The target is a sensor of blue light using FAD, from Polynucleobacter.

Target sequence: MLENGLVELSYRSVSSNDIGTLGLMRLSESSYRWNVAHQLTSVLFYENGHFGQLLEGGRSAVEELWGRIQKDPRHREIHLLGIRPITARRFPNSPLRLYDGKVFAAGIPELKVKLIDNISALDVELEKVKVALGFGENTASSA

Starting binder sequence: SKEEIRAEALEIIETIEQLKEKIEMYAEKAAVVEEKIKNGEEPTQNEINAADFLLSLLVFFNKDIKKMLKQLDELMAEFAAQ

Backbone model:
Amino acid sequence: MLENGLVELSYRSVSSNDIGTLGLMRLSESSYRWNVAHQLTSVLFYENGHFGQLLEGGRSAVEELWGRIQKDPRHREIHLLGIRPITARRFPNSPLRLYDGKVFAAGIPELKVKLIDNISALDVELEKVKVALGFGENTASSA
Amino acid sequence: SKEEIRAEALEIIETIEQLKEKIEMYAEKAAVVEEKIKNGEEPTQNEINAADFLLSLLVFFNKDIKKMLKQLDELMAEFAAQ
């Protein structure tokens, strides 16, 4: 069945100085849930304090989200790059994906991630730092 | 000062620990989809989409963790020099 009234919207903006890494993660998680609920698909790019996003969906859902995007205090200097009717989504299986700007410039690679294998090595590195700096390494002692 | 170095390192460590906790949760959710495929089960399109989203977060934030670990190495060297 054809989805009547599909549009594509793209914009760029500058992140607020206080978004931070965890803030960007929380933004991405909430954006994903919103997009699933409203049948929106998108890619979001973030690099060096700058956002870029491409949104796809029904016109009313895209326009509603665009209104919310323009009021979101997590970014500023918001510039609409375009809105146009489309006949098919470019990313029909992506309510959201987060990429750095270099990924966008090189195209969107397939994610074959081996980075998960190093989570236990992360514990080792953090413990080394804690010991070296004298943090909370105390066992339950009489002190 | 050593106190300033410790305070800065603590903020970075706490951020990494929160990211690690989310990364572990994301990896577990993606593994459910991988296990379904391994067992010949068909995951739903929503499950595949969610796994792809979580993997994109893992790739993106791995760079941030590596950067933060480098910052911690620099703080350790500065601490030892005082």

All structures, and every gain, loss or lack of change in binding described here, are computed rather than measured.

The first variant carries p.Phe60Ile in the binder's second helix, where Phe60 rests against target Leu24, Tyr46, Leu98, Tyr99 and Asp100. Predicted recognition of the target is poorer, so the starting design remains the parent. Ile60 reaches only Leu98 and Asp100, and binder Phe61 loses target Leu24 and Leu98. In this setting, the smaller side chain probably leaves a largely hydrophobic patch underfilled.

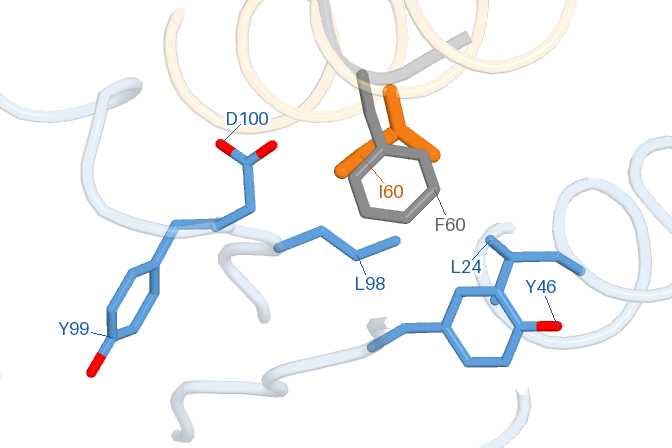
Close-up of p.Phe60Ile near target Leu24, Tyr46 and Leu98 to Asp100, with the old side chain gray, the new one orange and target residues blue. Throughout, dashed lines are the polar contacts of just the one model drawn; the text follows the consensus of the predictions, so the two can differ.

The substitution p.Ala50Tyr alters a second-helix residue whose backbone hydrogen-bonds to target Tyr32. Following this change, the binder is predicted to bind more strongly, and it becomes the parent. Tyr50 keeps the bond and also lies against Tyr32. The added aromatic contact likely outweighs a lost salt bridge between binder Lys22 and target Glu29.

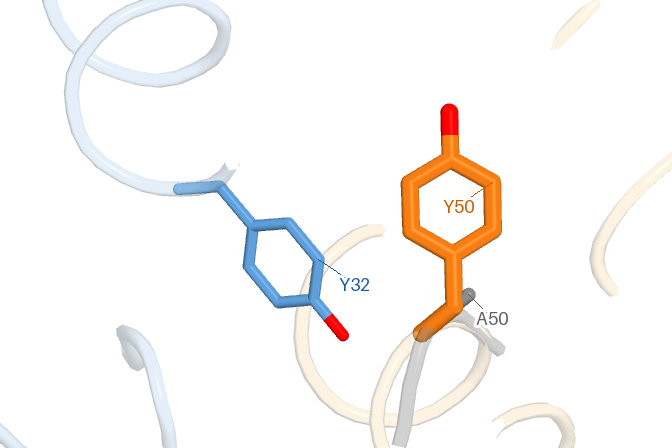
Close-up of p.Ala50Tyr beside target Tyr32.

Next come p.Lys22Ala, p.Asn46Tyr and p.Leu58Trp. Binder Lys22 touches target Met25, Asn46 grazes target Tyr32, and Leu58 has no lasting partner. This variant's modelled binding underperforms the parent's, and it is dropped. Ala22 keeps Met25, the new tyrosine only skims the target, and Trp58 meets target Leu115, while binder Leu57 loses Met25. The added bulk seems to buy little, though no substitution can be blamed individually.

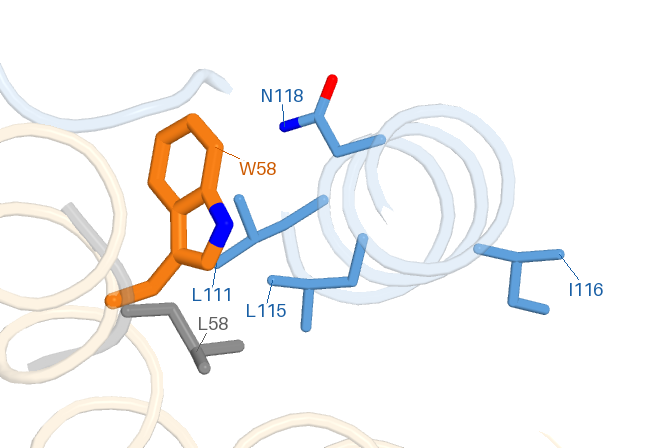
Close-up of p.Leu58Trp near target Leu111, Leu115, Ile116 and Asn118.

Another variant combines p.Leu57Ala, p.Phe60Ile and p.Ile65Val. In the parent, Leu57 touches target Met25 and Ser28, Phe60 covers the patch around target Leu98, and Ile65 meets target Leu122. The variant is expected to associate about as readily as the parent, which stays. Ala57 merely brushes Leu98, Ile60 keeps Leu98 and Asp100, and Val65 retains Leu122. The earlier cost of Ile60 is not apparent, suggesting that it depends on the surrounding residues.

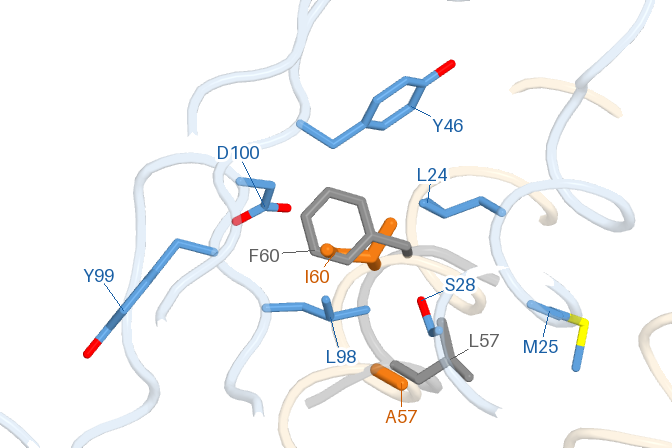
Close-up of p.Phe60Ile and p.Leu57Ala near target Leu24, Met25, Ser28 and Leu98.

The substitutions p.Ile13Val, p.Tyr50Phe and p.Phe61Gln change residues that contact, respectively, target Lys130, Tyr32, and Thr21 with Met25. Recognition is predicted to be poorer, and the parent is kept. Val13 adds target Leu126 and Val129, while Phe50 and Gln61 preserve the old contacts. Placing a polar amide against nonpolar Met25 may be costly, but the lost Tyr50 hydroxyl or the shorter Val13 could also matter.

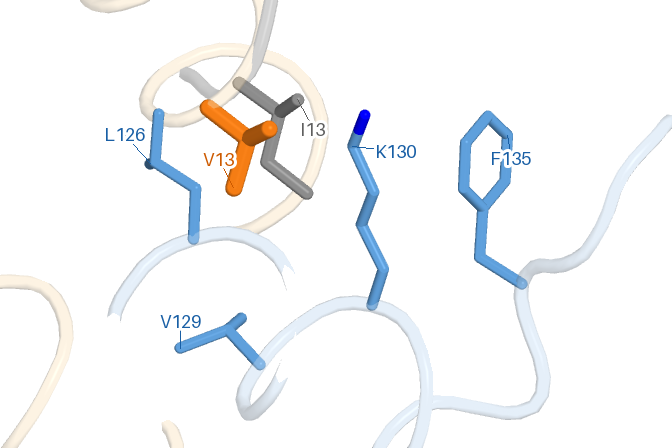
Close-up of p.Ile13Val near target Leu126, Val129, Lys130 and Phe135.

The following variant carries p.Ile16Val, p.Leu55Val and p.Leu72Ala. Ile16 leans on target Leu122 and Leu126, Leu72 on target Val129, and Leu55 on nothing consistently. This binder is computed to bind more strongly and becomes the parent. Its pose shifts: Val16 and Ala72 leave the target, and binder Arg6 and Leu10 release the target's C-terminal region. Val55 meets target Leu111 and Ile116, and the bridge from Lys22 to target Glu29 returns. Smaller side chains may allow better seating elsewhere.

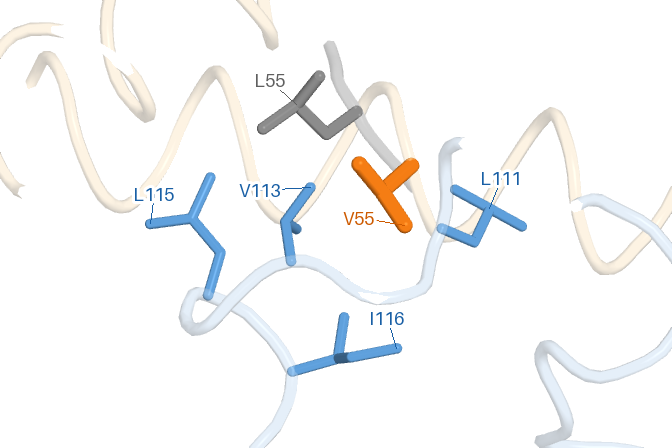
Close-up of p.Leu55Val near target Leu111, Val113, Leu115 and Ile116.

On this background come p.Phe60Ile, p.Phe61Leu and p.Ile65Val. Both phenylalanines touch target Leu24 and Leu98, with Phe60 also reaching Tyr99 and Asp100, and Phe61 reaching Thr21 and Met25. Ile65 just brushes Met25. The variant's predicted binding outperforms the parent's, so all three are carried forward. The pose moves again, leaving Ile60 on Leu98, Leu61 on Met25 and Val65 free. Binder Phe53 and Ser56 now engage Leu98, the serine through a hydrogen bond to its backbone. Removing both rings plausibly lets the helix settle against this target strand.

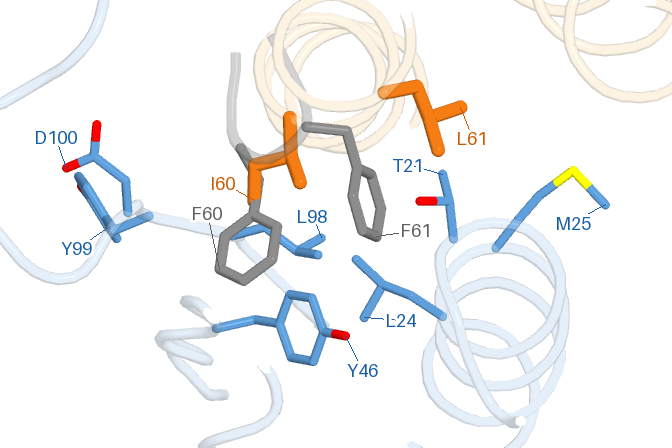
Close-up of p.Phe60Ile and p.Phe61Leu near target Leu24, Met25 and Leu98, with the old binder laid onto the new pose.

The substitutions p.Ile13Gln, p.Ala31Lys and p.Asn62Gly affect positions without stable target contacts. The variant is expected to associate as readily as the parent, which is retained. The pose shifts, and binder Gln45 and Ser56 pick up target Asn93 and Arg97. None of the new residues engages the target, which probably explains the tolerance.

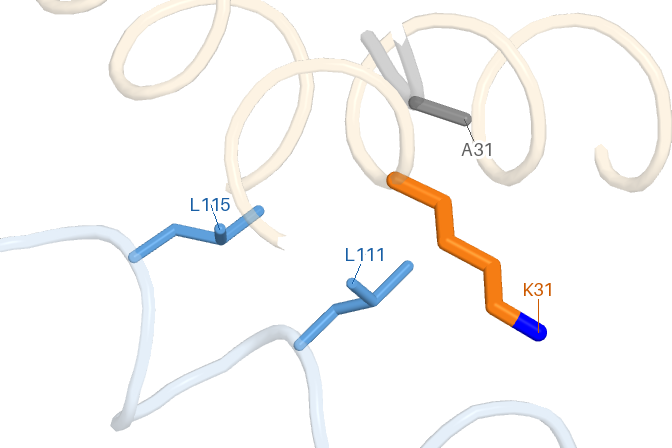
Close-up of p.Ala31Lys with target Leu111 and Leu115.

Next are p.Ile13Leu, p.Leu19Tyr and p.Phe53Leu. Ile13 is clear of the target, Leu19 touches target Thr21 and Leu22, and Phe53 spans target Ser28, Tyr32, Leu96 and Leu98. Predicted recognition is far poorer, and the variant is discarded. Leu13 stays free and Tyr19 keeps its partners, but Leu53 loses Ser28 and Leu98. In the altered pose, binder Thr15 and Gln18 leave target Leu22, and Lys63 loses its salt bridge to target Asp100. Phenylalanine may be needed to span the target's helix and strand, although the bulkier Tyr19 could share responsibility.

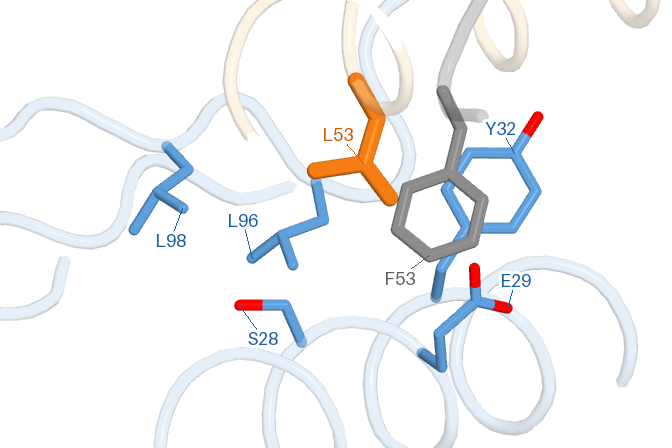
Close-up of p.Phe53Leu among target Ser28, Glu29, Tyr32, Leu96 and Leu98.

A further variant joins p.Leu19Ser, p.Leu57Val and p.Asn62Val. Leu19 covers target Thr21 and Leu22, Leu57 contacts target Met25, Ser28 and Leu98, and Asn62 has no regular partner. Following these changes, the binder is predicted to bind more weakly, so the parent stands. The pose shifts, Ser19 hardly reaches its neighbors, Val57 keeps only Leu98, and Val62 remains free. Lost hydrophobic cover on target Leu22 is a plausible cause, as is valine's modest helix propensity.

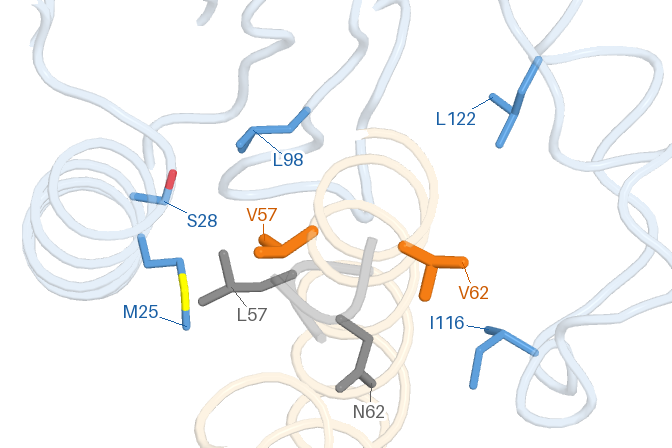
Close-up of p.Leu57Val and p.Asn62Val with target Met25, Ser28, Leu98, Ile116 and Leu122.

The substitutions p.Ala9Phe, p.Met76Leu and p.Phe79Tyr lie toward the binder's termini, where the parent residues make no lasting target contact. Modelled binding parallels that of the parent, which stays. The new residues also remain unengaged, so this end of the binder appears to matter little. A pose shift brings binder Glu34, Ile37 and Lys38 to target Ile108 and Glu110 without evident benefit.

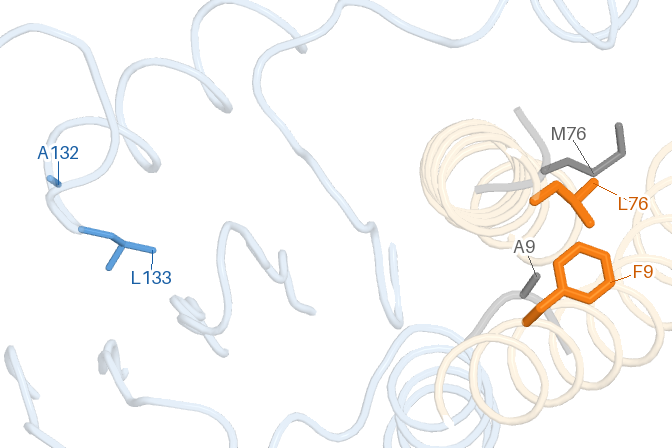
Close-up of p.Met76Leu and p.Ala9Phe with target Ala132 and Leu133.

The single substitution p.Ala72Leu restores the starting residue where alanine makes no steady contact. The variant is predicted to associate less readily than the parent, and Ala72 is kept. Leu72 regains target Val129, while binder Arg6, Ile13 and Val16 reach target Phe135, Leu126 and Leu122. Added contacts alone do not explain the decline, but engaging this C-terminal region may compete with a better fit elsewhere.

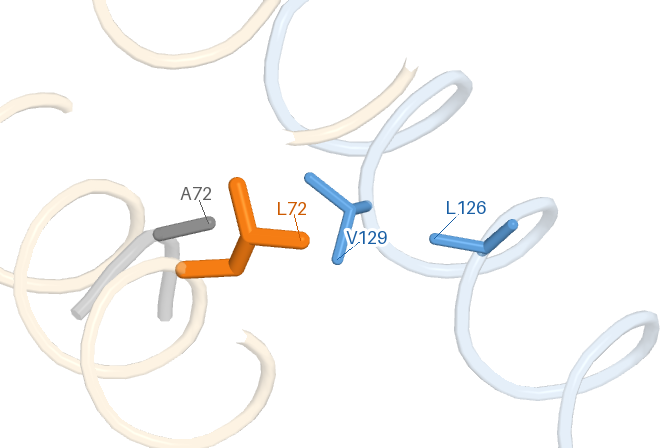
Close-up of p.Ala72Leu near target Leu126 and Val129.

With p.Val16Phe, p.Ile23Met and p.Phe79Gln, the variant replaces residues that sit apart from the target in the parent. Predicted recognition is intact, and the parent is unchanged. No new contacts form, even with the large Phe16, suggesting that these positions now lie outside the interface.

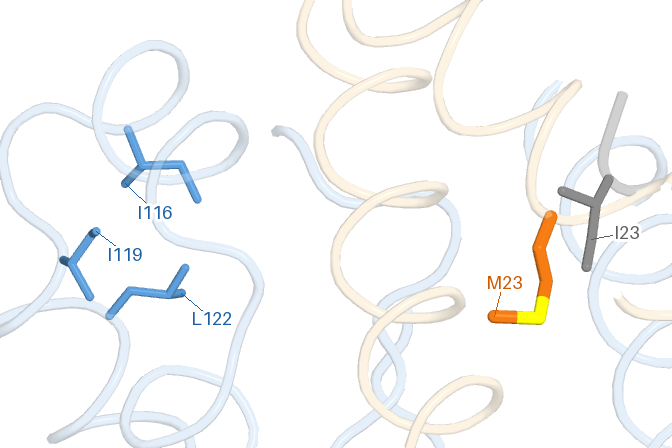
Close-up of p.Ile23Met with target Ile116, Ile119 and Leu122.

The pair p.Glu17Arg and p.Leu57Ala changes an unengaged glutamate and the leucine that touches target Met25, Ser28 and Leu98. The resulting binder is expected to bind more strongly and becomes the parent. Arg17 stays free, and Ala57 contacts only Met25. As the pose shifts, binder Lys22 bridges to target Glu29, and Glu34 and Lys38 reach target Ile108 and Glu110. Alanine, small and helix-friendly, may permit closer seating, though the charge reversal could also contribute.

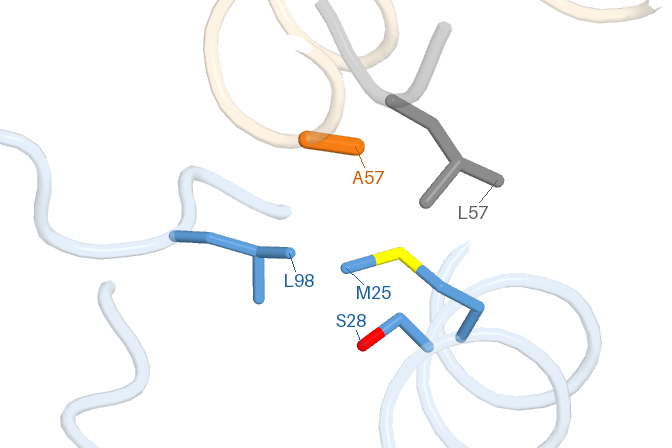
Close-up of p.Leu57Ala near target Met25, Ser28 and Leu98.

Next come p.Lys38Pro, p.Glu42Arg and p.Ser56Ala. Lys38 touches target Glu110, Glu42 in the binder's loop forms a salt bridge with target Lys114, and Ser56 hydrogen-bonds to the backbone of target Leu98. Computed binding matches that of the parent, which is retained. Those interactions vanish in a shifted pose, as does the bridge from binder Asp52 to target Arg97. Ala56 meets Arg97 and binder Leu58 meets target Leu111, while Glu34 no longer sits close to the like-charged Glu110. These changes may offset the losses.

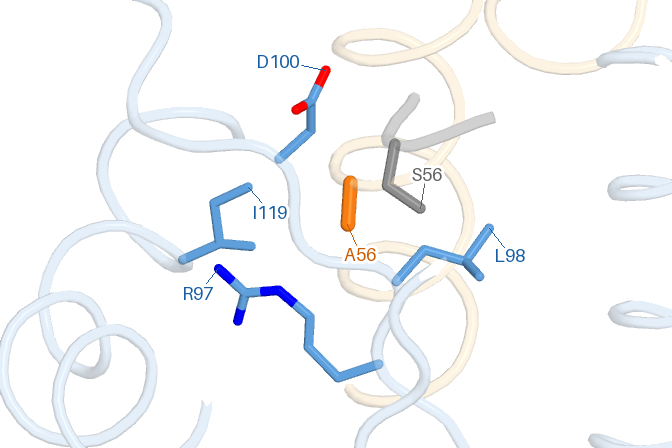
Close-up of p.Ser56Ala with target Arg97, Leu98, Asp100 and Ile119.

Another variant carries p.Glu34Lys, p.Lys38Arg and p.Gln45Glu. Glu34 touches target Ile108 and lies near Glu110, Lys38 contacts Glu110, and Gln45 skims target Asn93. It is predicted to associate about as readily as the parent, which stays. Lys34 touches Ile108 and Glu110, Arg38 forms a salt bridge with Glu110, and Glu45 still only skims Asn93. The better charge pairing brings no clear gain, perhaps because water screens it.

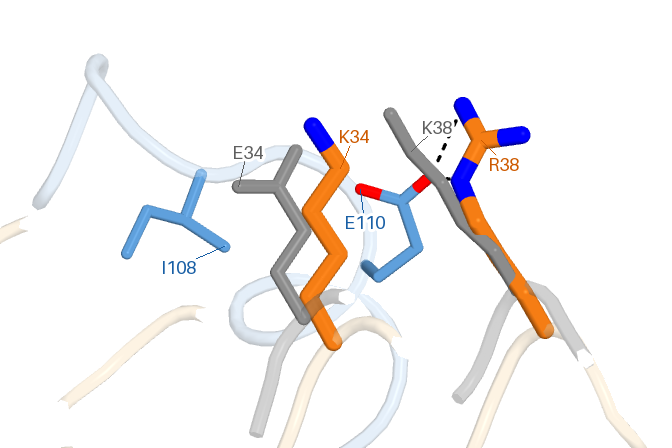
Close-up of p.Glu34Lys and p.Lys38Arg near target Ile108 and Glu110.

The best design overall carries p.Ile16Val, p.Glu17Arg, p.Ala50Tyr, p.Leu55Val, p.Leu57Ala, p.Phe60Ile, p.Phe61Leu, p.Ile65Val and p.Leu72Ala. It is predicted to bind far better than the starting design, with a confidently modelled interface.

Final binder sequence: SKEEIRAEALEIIETVRQLKEKIEMYAEKAAVVEEKIKNGEEPTQNEINYADFLVSALVILNKDVKKMLKQADELMAEFAAQ

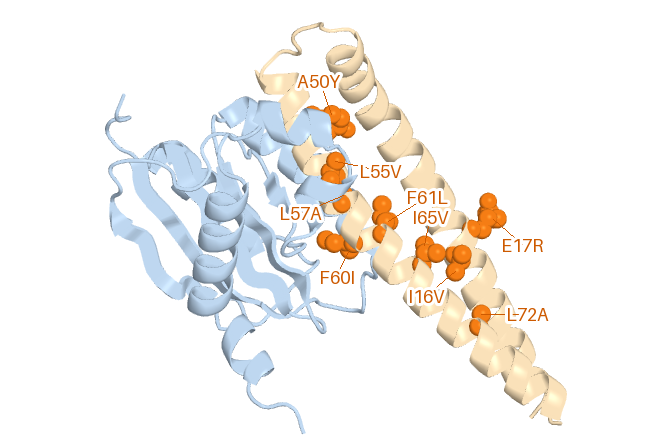
The final complex, with the target pale blue, the binder pale orange and side chains that differ from the start as orange spheres.

For this target, the predictions favor a hydrophobic face laid across its helix from Thr21 to Tyr32 and its strand from Leu96 to Leu98. On the binder, that means tyrosine at position 50 against target Tyr32, phenylalanine at 53 between helix and strand, and leucine at 19 over target Thr21 and Leu22. Ala57, Ile60 and Leu61 supply compact nonpolar side chains around target Met25, although Ile60 is unfavorable alone in the starting design.

Polar contacts surround this core, pairing binder Lys22 and Tyr26 with target Glu29, Asp64 with Thr21, Asp52 with Arg97, Glu42 with Lys114, and Ser56 with the Leu98 backbone. Those from positions 42, 52 and 56 appear dispensable, and improving the charge match near target Glu110 brings little. The predictions argue against restoring leucine at binder position 72 to reach the target's C-terminal region. Less certainly, since these changes come in combinations, they disfavor shrinking Phe53, replacing Leu19 with serine or tyrosine, and putting a polar residue at 61.